# Design review: a minibinder for a DUF721 protein

The target is a DUF721 domain-containing protein from Bacteroidota, and the sequence used may represent one domain of it. Its site is mainly helical: a strip of hydrophobic side chains near the N-terminus, bordered by charged and polar groups.

Target sequence: MAKRNNLIKLGDAIDQLFKQEKLDVKISQFTVKNGWKDIVGEVIAKSTTEIFFNDKTIFVALNSAALKHELSFRKEEIVTSVNKFCGYKLIEHIVIK

Starting binder, 93 residues: SMNLDEVIQSIYLSVKRAYALLDVDAREAKKRIEKLIKKAEDNYEKFLNGEIPFAYIPFFSARDARAFFKAVLEFLPKLLKYVEAFVEEEENQ

In silico complex, binder last:
Amino acid sequence: MAKRNNLIKLGDAIDQLFKQEKLDVKISQFTVKNGWKDIVGEVIAKSTTEIFFNDKTIFVALNSAALKHELSFRKEEIVTSVNKFCGYKLIEHIVIK
Amino acid sequence: SMNLDEVIQSIYLSVKRAYALLDVDAREAKKRIEKLIKKAEDNYEKFLNGEIPFAYIPFFSARDARAFFKAVLEFLPKLLKYVEAFVEEEENQ
């Protein structure tokens, strides 16, 4: 119906609005940083000392060698969880420091 | 009170939530867009006056915030006109 088609066009316009200046990317990055505990759980989140982004890579620093080791085997799982959490294909890679 | 990063995120989510309501409750979506325009205007004025605090480690730069507010404030009146047409059509059924 015409109403439904105009609604889809409006949704596209809203998406285009936030693609300007990469706002959609930046807001998604903030969402992931702010929600890190919800993505990886409290134990890993408490060990996490730094999170930052460069291009499609998330960099995560941990203060536990054991947790670094554990997380290194879950890289693809974490990438999937991050993108699902923010509802945006934000990252392709994770680097654990 | 909210820092600049939180203000930007809050306004972004408000736009997305109001859009999601259009197909469910157009009258409520209209009310939310009206409030959002005022919220965005008030916060942009506060931003320009240096009245919104930055986080200790800011995620959004001043340049990012300016681009965000300008884009939203240009778009929202257009969105409201579209939403008003939605509401009028429902009321005439």

All structures and binding outcomes here are computational predictions, and none comes from an assay. Each design makes one or two replacements in the template, meaning the best design so far, and is compared with it.

The starting binder meets the target with helix 1, helix 3 and the loop preceding helix 3. Binder Tyr19 and Tyr82 lie near target Leu7 and Leu10 at one end of the strip. Binder Tyr12 and Phe68 cover target Phe18 and Ile27 in the middle, and the loop reaches target Lys26 and Phe30 at the other end.

## The binder loop and target Phe30

F59R in the loop, together with E90I in helix 3, is predicted to weaken binding greatly. In the template, binder Phe59 rests against target Lys26, Gln29, Phe30 and Lys33, while binder Glu90 only grazes target Lys3. The variant cannot be placed reliably on the target. An arginine between two lysines may suffer charge repulsion, but the effects of the two replacements cannot be separated.

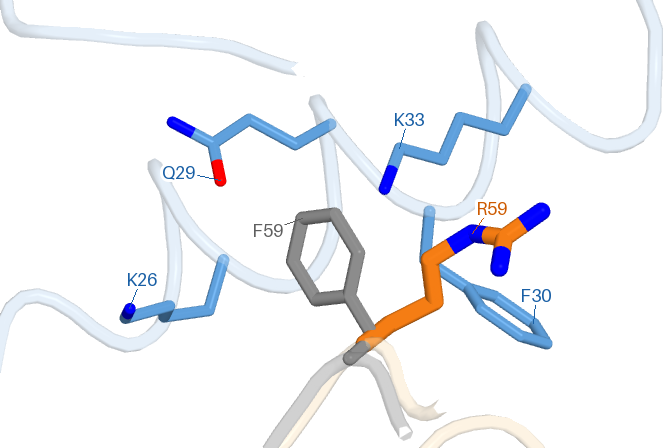
F59R beside target Lys26, Gln29, Phe30 and Lys33, with the old side chain in gray, the new one in orange and target residues in blue. Each close-up shows one of several predicted models, with close polar atoms joined by dashes; the discussion ignores those that don't recur across predictions.

With F60Q, also in the loop, the design is predicted to bind much more weakly. Binder Phe60 lies across target Lys26, Ile27 and Phe30, and no dependable complex emerges with glutamine. A polar amide is probably a poor substitute for a broad ring on this largely nonpolar patch.

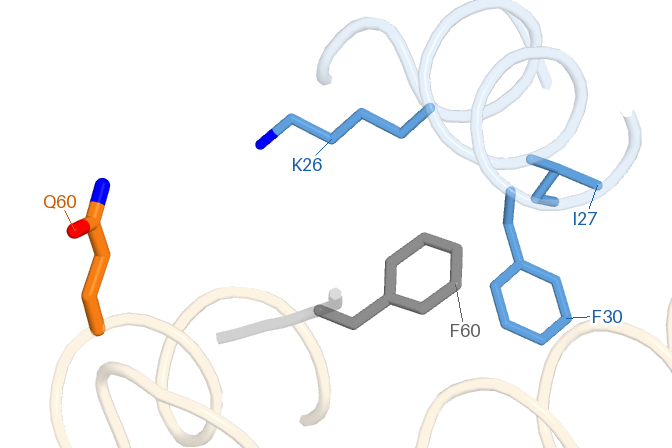
F60Q, with the variant overlaid on the template's pose, near target Lys26, Ile27 and Phe30.

The loop replacement F59L is expected to reduce affinity. Leucine remains hydrophobic, but the model is unsure how this variant sits, so whether it retains the ring's contacts with target Lys26, Gln29, Phe30 and Lys33 is unknown. Hydrophobicity alone seems insufficient here.

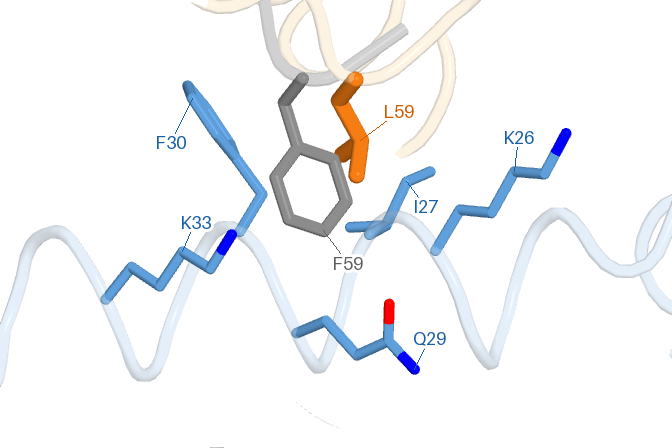
F59L among target Lys26, Ile27, Gln29, Phe30 and Lys33.

E6I, in helix 1, leaves predicted binding essentially unchanged. Binder Glu6 hardly reaches target Phe30, whereas isoleucine settles against it. Elsewhere, binder Phe86 loses contact with target Leu7. The added nonpolar contact brings no evident net benefit, and the starting design remains the template.

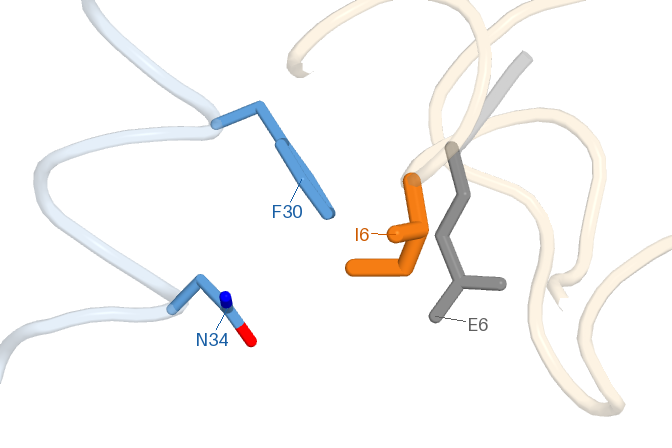
E6I next to target Phe30 and Asn34.

## Helix 3 along the hydrophobic strip

A71I, in helix 3, is predicted to strengthen binding. Binder Ala71 only brushes target Leu17 and Gln20, while isoleucine reaches the cluster of target Ile14, Leu17 and Phe18, plausibly filling space that a methyl group leaves open. Further along the helix, binder Phe75 and Lys78 gain contact with target Leu10, and binder Glu89 forms a salt bridge with target Lys3, although helix 1 gives up some packing. This design becomes the template.

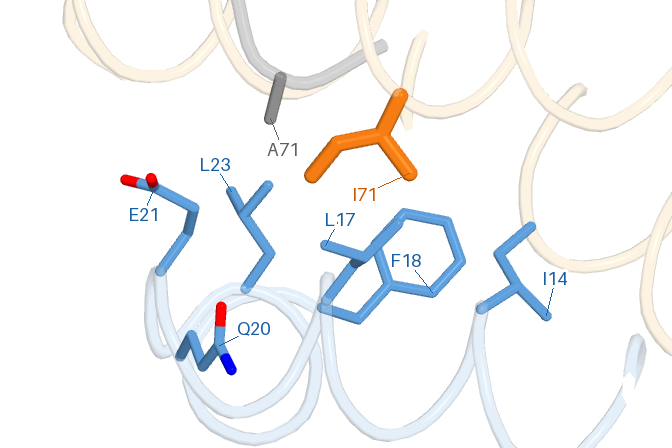
A71I facing target Ile14, Leu17, Phe18 and Gln20.

Predicted binding is reduced when I71L and Y82R are made together in helix 3. Binder Leu71 keeps target Leu17 and Phe18 but no longer reaches Ile14. Binder Arg82 retains target Leu10 while losing the tyrosine's contacts with target Asn6 and Leu7. Binder Tyr19 also changes its hydrogen-bond partner. Poorer coverage of the strip at either position could explain the result, and neither replacement is kept.

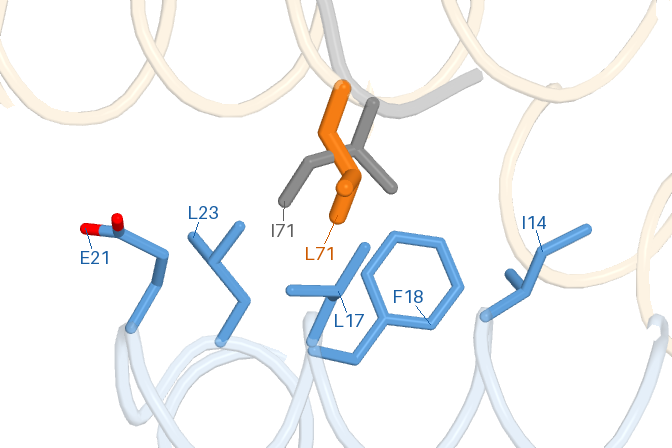
I71L with target Ile14, Leu17, Phe18, Glu21 and Leu23.

## The loop's polar edge and the helix 1 tyrosines

The loop replacement F59Q is expected to enhance affinity. Like the phenylalanine, glutamine lies against target Lys26 and Phe30, but it also hydrogen-bonds to target Gln29, Lys33 and the backbone of Lys26. An amide appears to suit this polar border, although the changes extend further: binder Tyr19 trades its hydrogen bond to the target Leu7 backbone for bonds to target Asp15 and the Gly11 backbone. Gln59 joins Ile71 in the template.

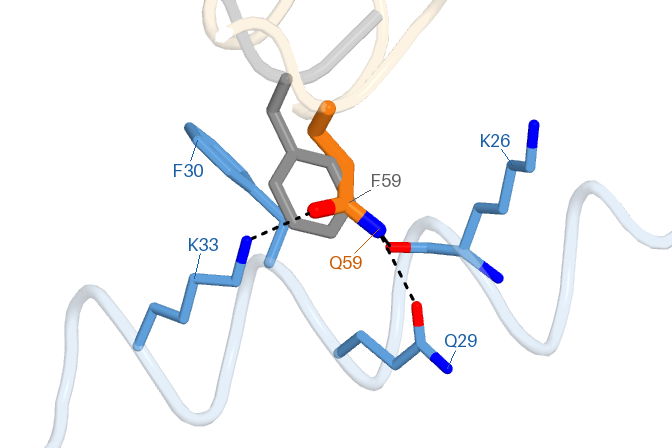
F59Q amid target Lys26, Gln29, Phe30 and Lys33.

Y12I, in helix 1, is predicted to weaken binding sharply. Binder Tyr12 spans target Phe18 and Ile27 at the center of the site, and the isoleucine variant has no trustworthy bound arrangement. A shorter, branched side chain probably cannot bridge those residues as the flat ring does.

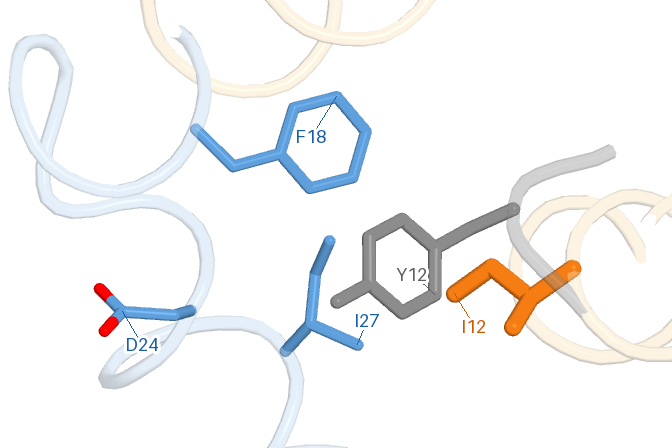
Y12I opposite target Phe18, Asp24 and Ile27.

Combining Q59N in the loop with L79F in helix 3 leaves predicted binding about the same. The shorter asparagine loses the glutamine's hydrogen bonds and merely skims target Lys26. Binder Phe79 touches target Leu10, where leucine reaches both Leu10 and Ile14. New helix 1 contacts, including a hydrogen bond from binder Asp5 to target Asn34, may compensate, or the glutamine's bonds may be dispensable. The template keeps Gln59 and Leu79.

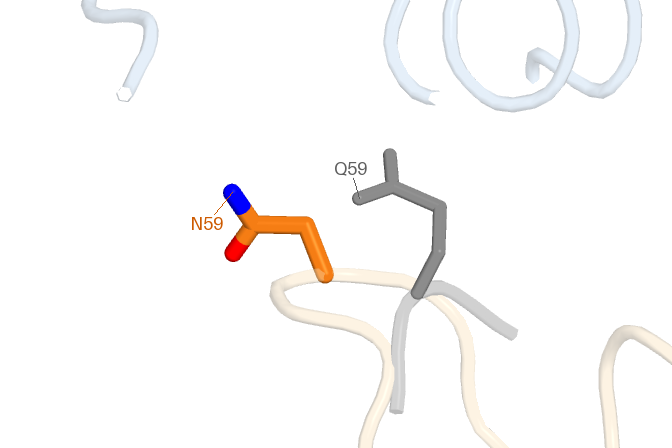
Q59N, with the template overlaid on the new pose and no target residue near enough to be drawn.

With Y19F in helix 1, the design is predicted to bind far more weakly. In the template, binder Tyr19 lies against target Gly11 and Asp15 and hydrogen-bonds to both. Phenylalanine lacks only the hydroxyl, yet the model finds no convincing placement for the variant. This suggests that the polar tip helps to locate the ring on the target.

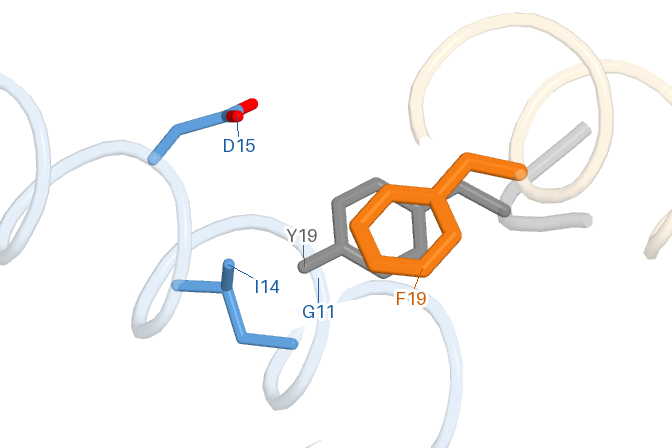
Y19F near target Gly11, Ile14 and Asp15.

Y12K in helix 1, paired with L79Q in helix 3, is expected to reduce affinity greatly. Binder Tyr12 covers target Phe18 and Ile27, and binder Leu79 covers target Leu10 and Ile14. Both replacements put polar groups where the target offers hydrophobic surface, and the resulting complex is too uncertain to read. Either or both could be responsible, and the template stands.

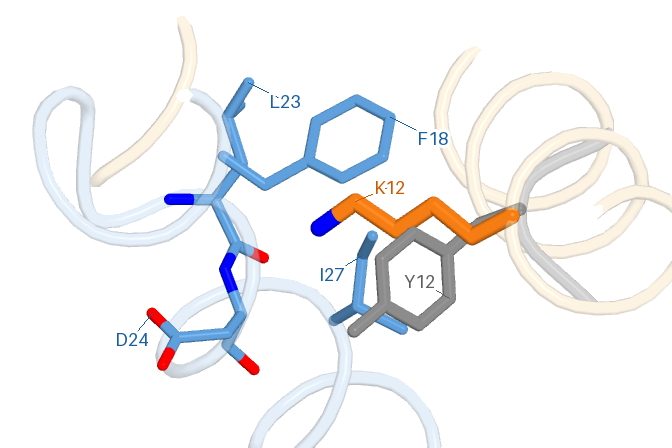
Y12K, with the variant superimposed on the template's pose, beside target Phe18, Leu23, Asp24 and Ile27.

## The ends and charged borders of the site

Q9Y in helix 1 and F86E in helix 3 give a design that is predicted to bind more tightly. Binder Tyr9 preserves the glutamine's contact with target Phe30 and its hydrogen bond to target Thr31, while adding packing against target Ile27 and Thr31. At the opposite end, binder Glu86 exchanges the phenylalanine's contacts with target Lys3, Arg4 and Leu7 for a salt bridge to Lys3. Binder Tyr19 also returns to bonding with the target Leu7 backbone. Both replacements look chemically suitable, so neither takes sole credit, and both enter the template.

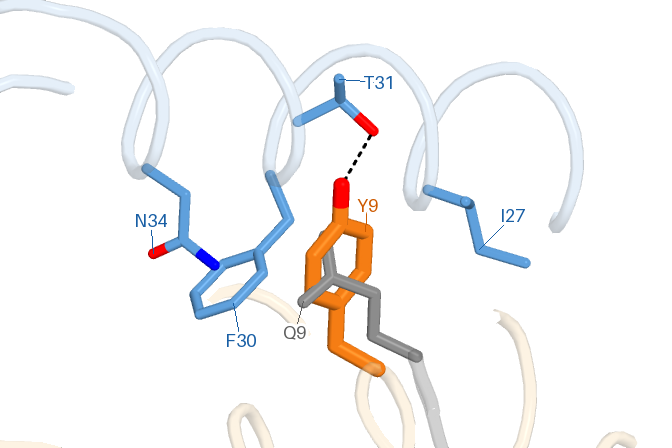
Q9Y alongside target Ile27, Phe30, Thr31 and Asn34.

For D64I with K78M, both in helix 3, predicted binding is much reduced. Binder Asp64 touches target Leu23 and forms a salt bridge with target Lys26, while binder Lys78 leans on target Leu10. The variant yields no reliable binding geometry. Loss of the salt bridge is a plausible cause, though the methionine may contribute.

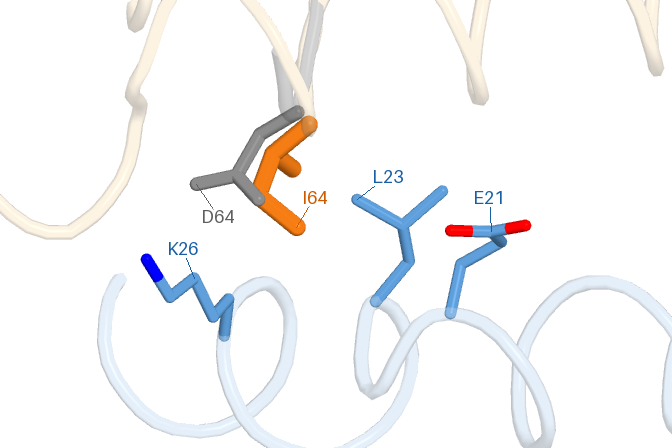
D64I, with the variant overlaid on the template's pose, near target Glu21, Leu23 and Lys26.

D5L in helix 1 and A67I in helix 3 are together predicted to weaken binding substantially. Each position keeps its partner, target Phe30 for binder residue 5 and target Glu21 for binder residue 67. Elsewhere, binder Tyr9 loses its contact with target Phe30 and its hydrogen bond to target Thr31, and binder Ile57 leaves target Glu50. Added bulk may shift the binder, but the local contacts do not explain so large a loss.

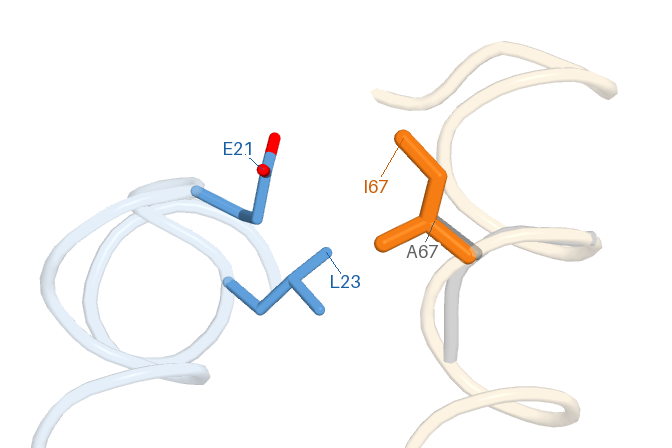
A67I, with the template superimposed on the new pose, beside target Glu21 and Leu23.

## The loop and the patch around target Leu7 and Leu10

The design with I57V in the loop and F75D in helix 3 is predicted to bind much more weakly. Binder Ile57 touches Glu50 on a target strand, whereas valine makes no consistent contact. Binder Phe75 covers target Leu10 and Ile14, while aspartate reaches only Leu10. A carboxylate on the hydrophobic strip is probably costly, although its effect is not isolated. Neither replacement is carried forward.

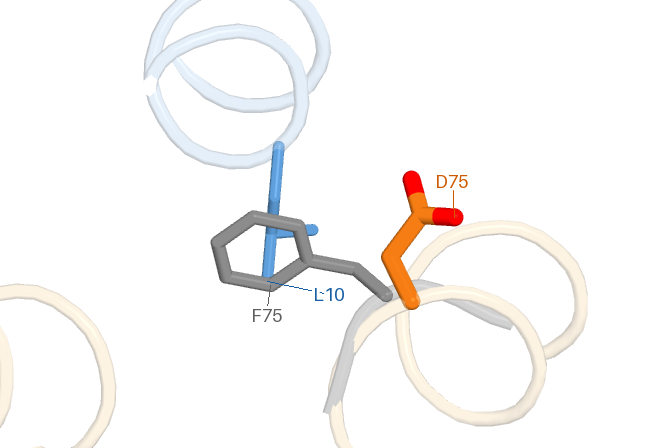
F75D, with the template overlaid on the new pose, next to target Leu10.

Predicted binding is improved with L22V in helix 1 and Q59V in the loop. Binder Val22 touches target Leu7, as the leucine does. Binder Val59 gives up the glutamine's hydrogen bonds to target Gln29 and Lys33, but sits against target Lys26 and Phe30 and bonds to Lys26 through its own backbone. The backbone of binder Ile57 now engages target Lys33. Valine, which branches closer to the main chain than leucine, may favor a loop shape that presents these backbone groups, but the share of each replacement is unknown. Both pass into the template.

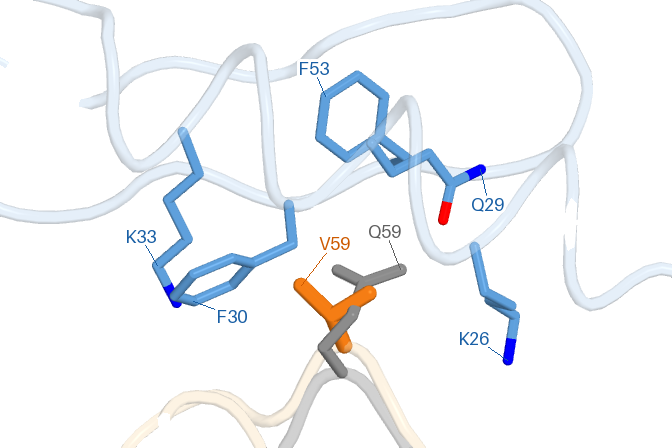
Q59V with target Lys26, Gln29, Phe30, Lys33 and Phe53.

I71A and Y82F, both in helix 3, leave predicted binding roughly unchanged. Binder Ala71 loses target Ile14 but still touches target Leu17 and Phe18. Binder Phe82 stays against target Lys3 and Leu7, without the tyrosine's hydrogen bond to the Lys3 backbone. Given the earlier gain from A71I, the value of isoleucine may depend on its surroundings, or Y82F may offset its loss. The template retains Ile71 and Tyr82.

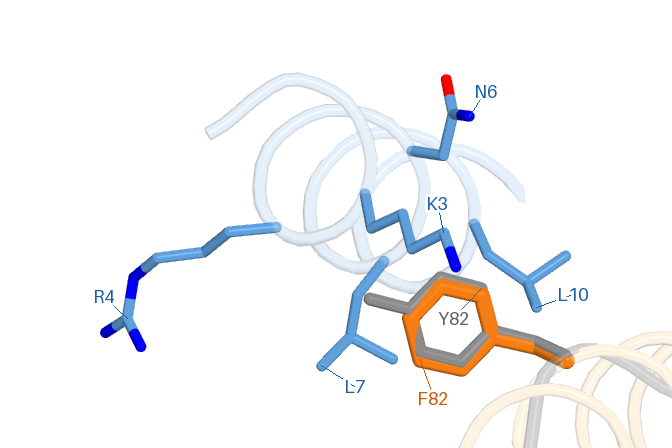
Y82F among target Lys3, Arg4, Asn6, Leu7 and Leu10.

## The whole interface

The best design carries Q9Y, L22V, F59V, A71I and F86E, and is predicted to bind far more tightly than the starting binder. Its interface is modelled with confidence. In that model, the salt bridge to target Lys3 comes from binder Glu89, so the pairing seen earlier for binder Glu86 may not persist.

Best design: SMNLDEVIYSIYLSVKRAYALVDVDAREAKKRIEKLIKKAEDNYEKFLNGEIPFAYIPVFSARDARAFFKIVLEFLPKLLKYVEAEVEEEENQ

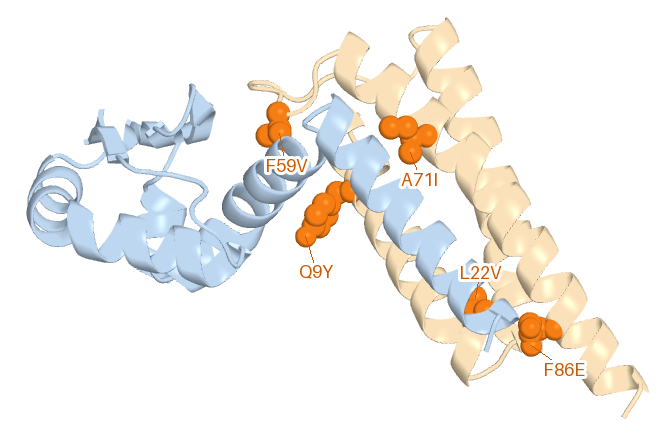
The whole complex, with the target in pale blue, the binder in pale orange and side chains that differ from the start as orange spheres.

The predictions favor a binder that covers the target's hydrophobic strip with aromatic side chains. Single replacements give the clearest support to binder Tyr12 over target Phe18 and Ile27, binder Phe60 against target Lys26, Ile27 and Phe30, and binder Tyr19, with its hydroxyl, near target Leu7 and Gly11. Binder Ile71 helps in at least one setting. Paired replacements give less direct support to binder Tyr9 by target Thr31 and binder Phe75 over target Leu10 and Ile14, and suggest that either tyrosine or phenylalanine can serve at binder position 82.

At the borders, the predictions favor acidic binder residues facing basic target residues: Asp64 with Lys26, Asp23 with Arg4, and a glutamate near Lys3. Binder position 59 follows no simple rule of size or polarity, since glutamine and valine both appear in improved designs and asparagine in a neutral one, while leucine fares poorly. The changes to avoid are losing the central rings or the hydroxyl of binder Tyr19 and, more tentatively, putting polar groups on the hydrophobic strip, arginine beside the target's lysines, or hydrophobic residues in place of the binder's interface aspartates.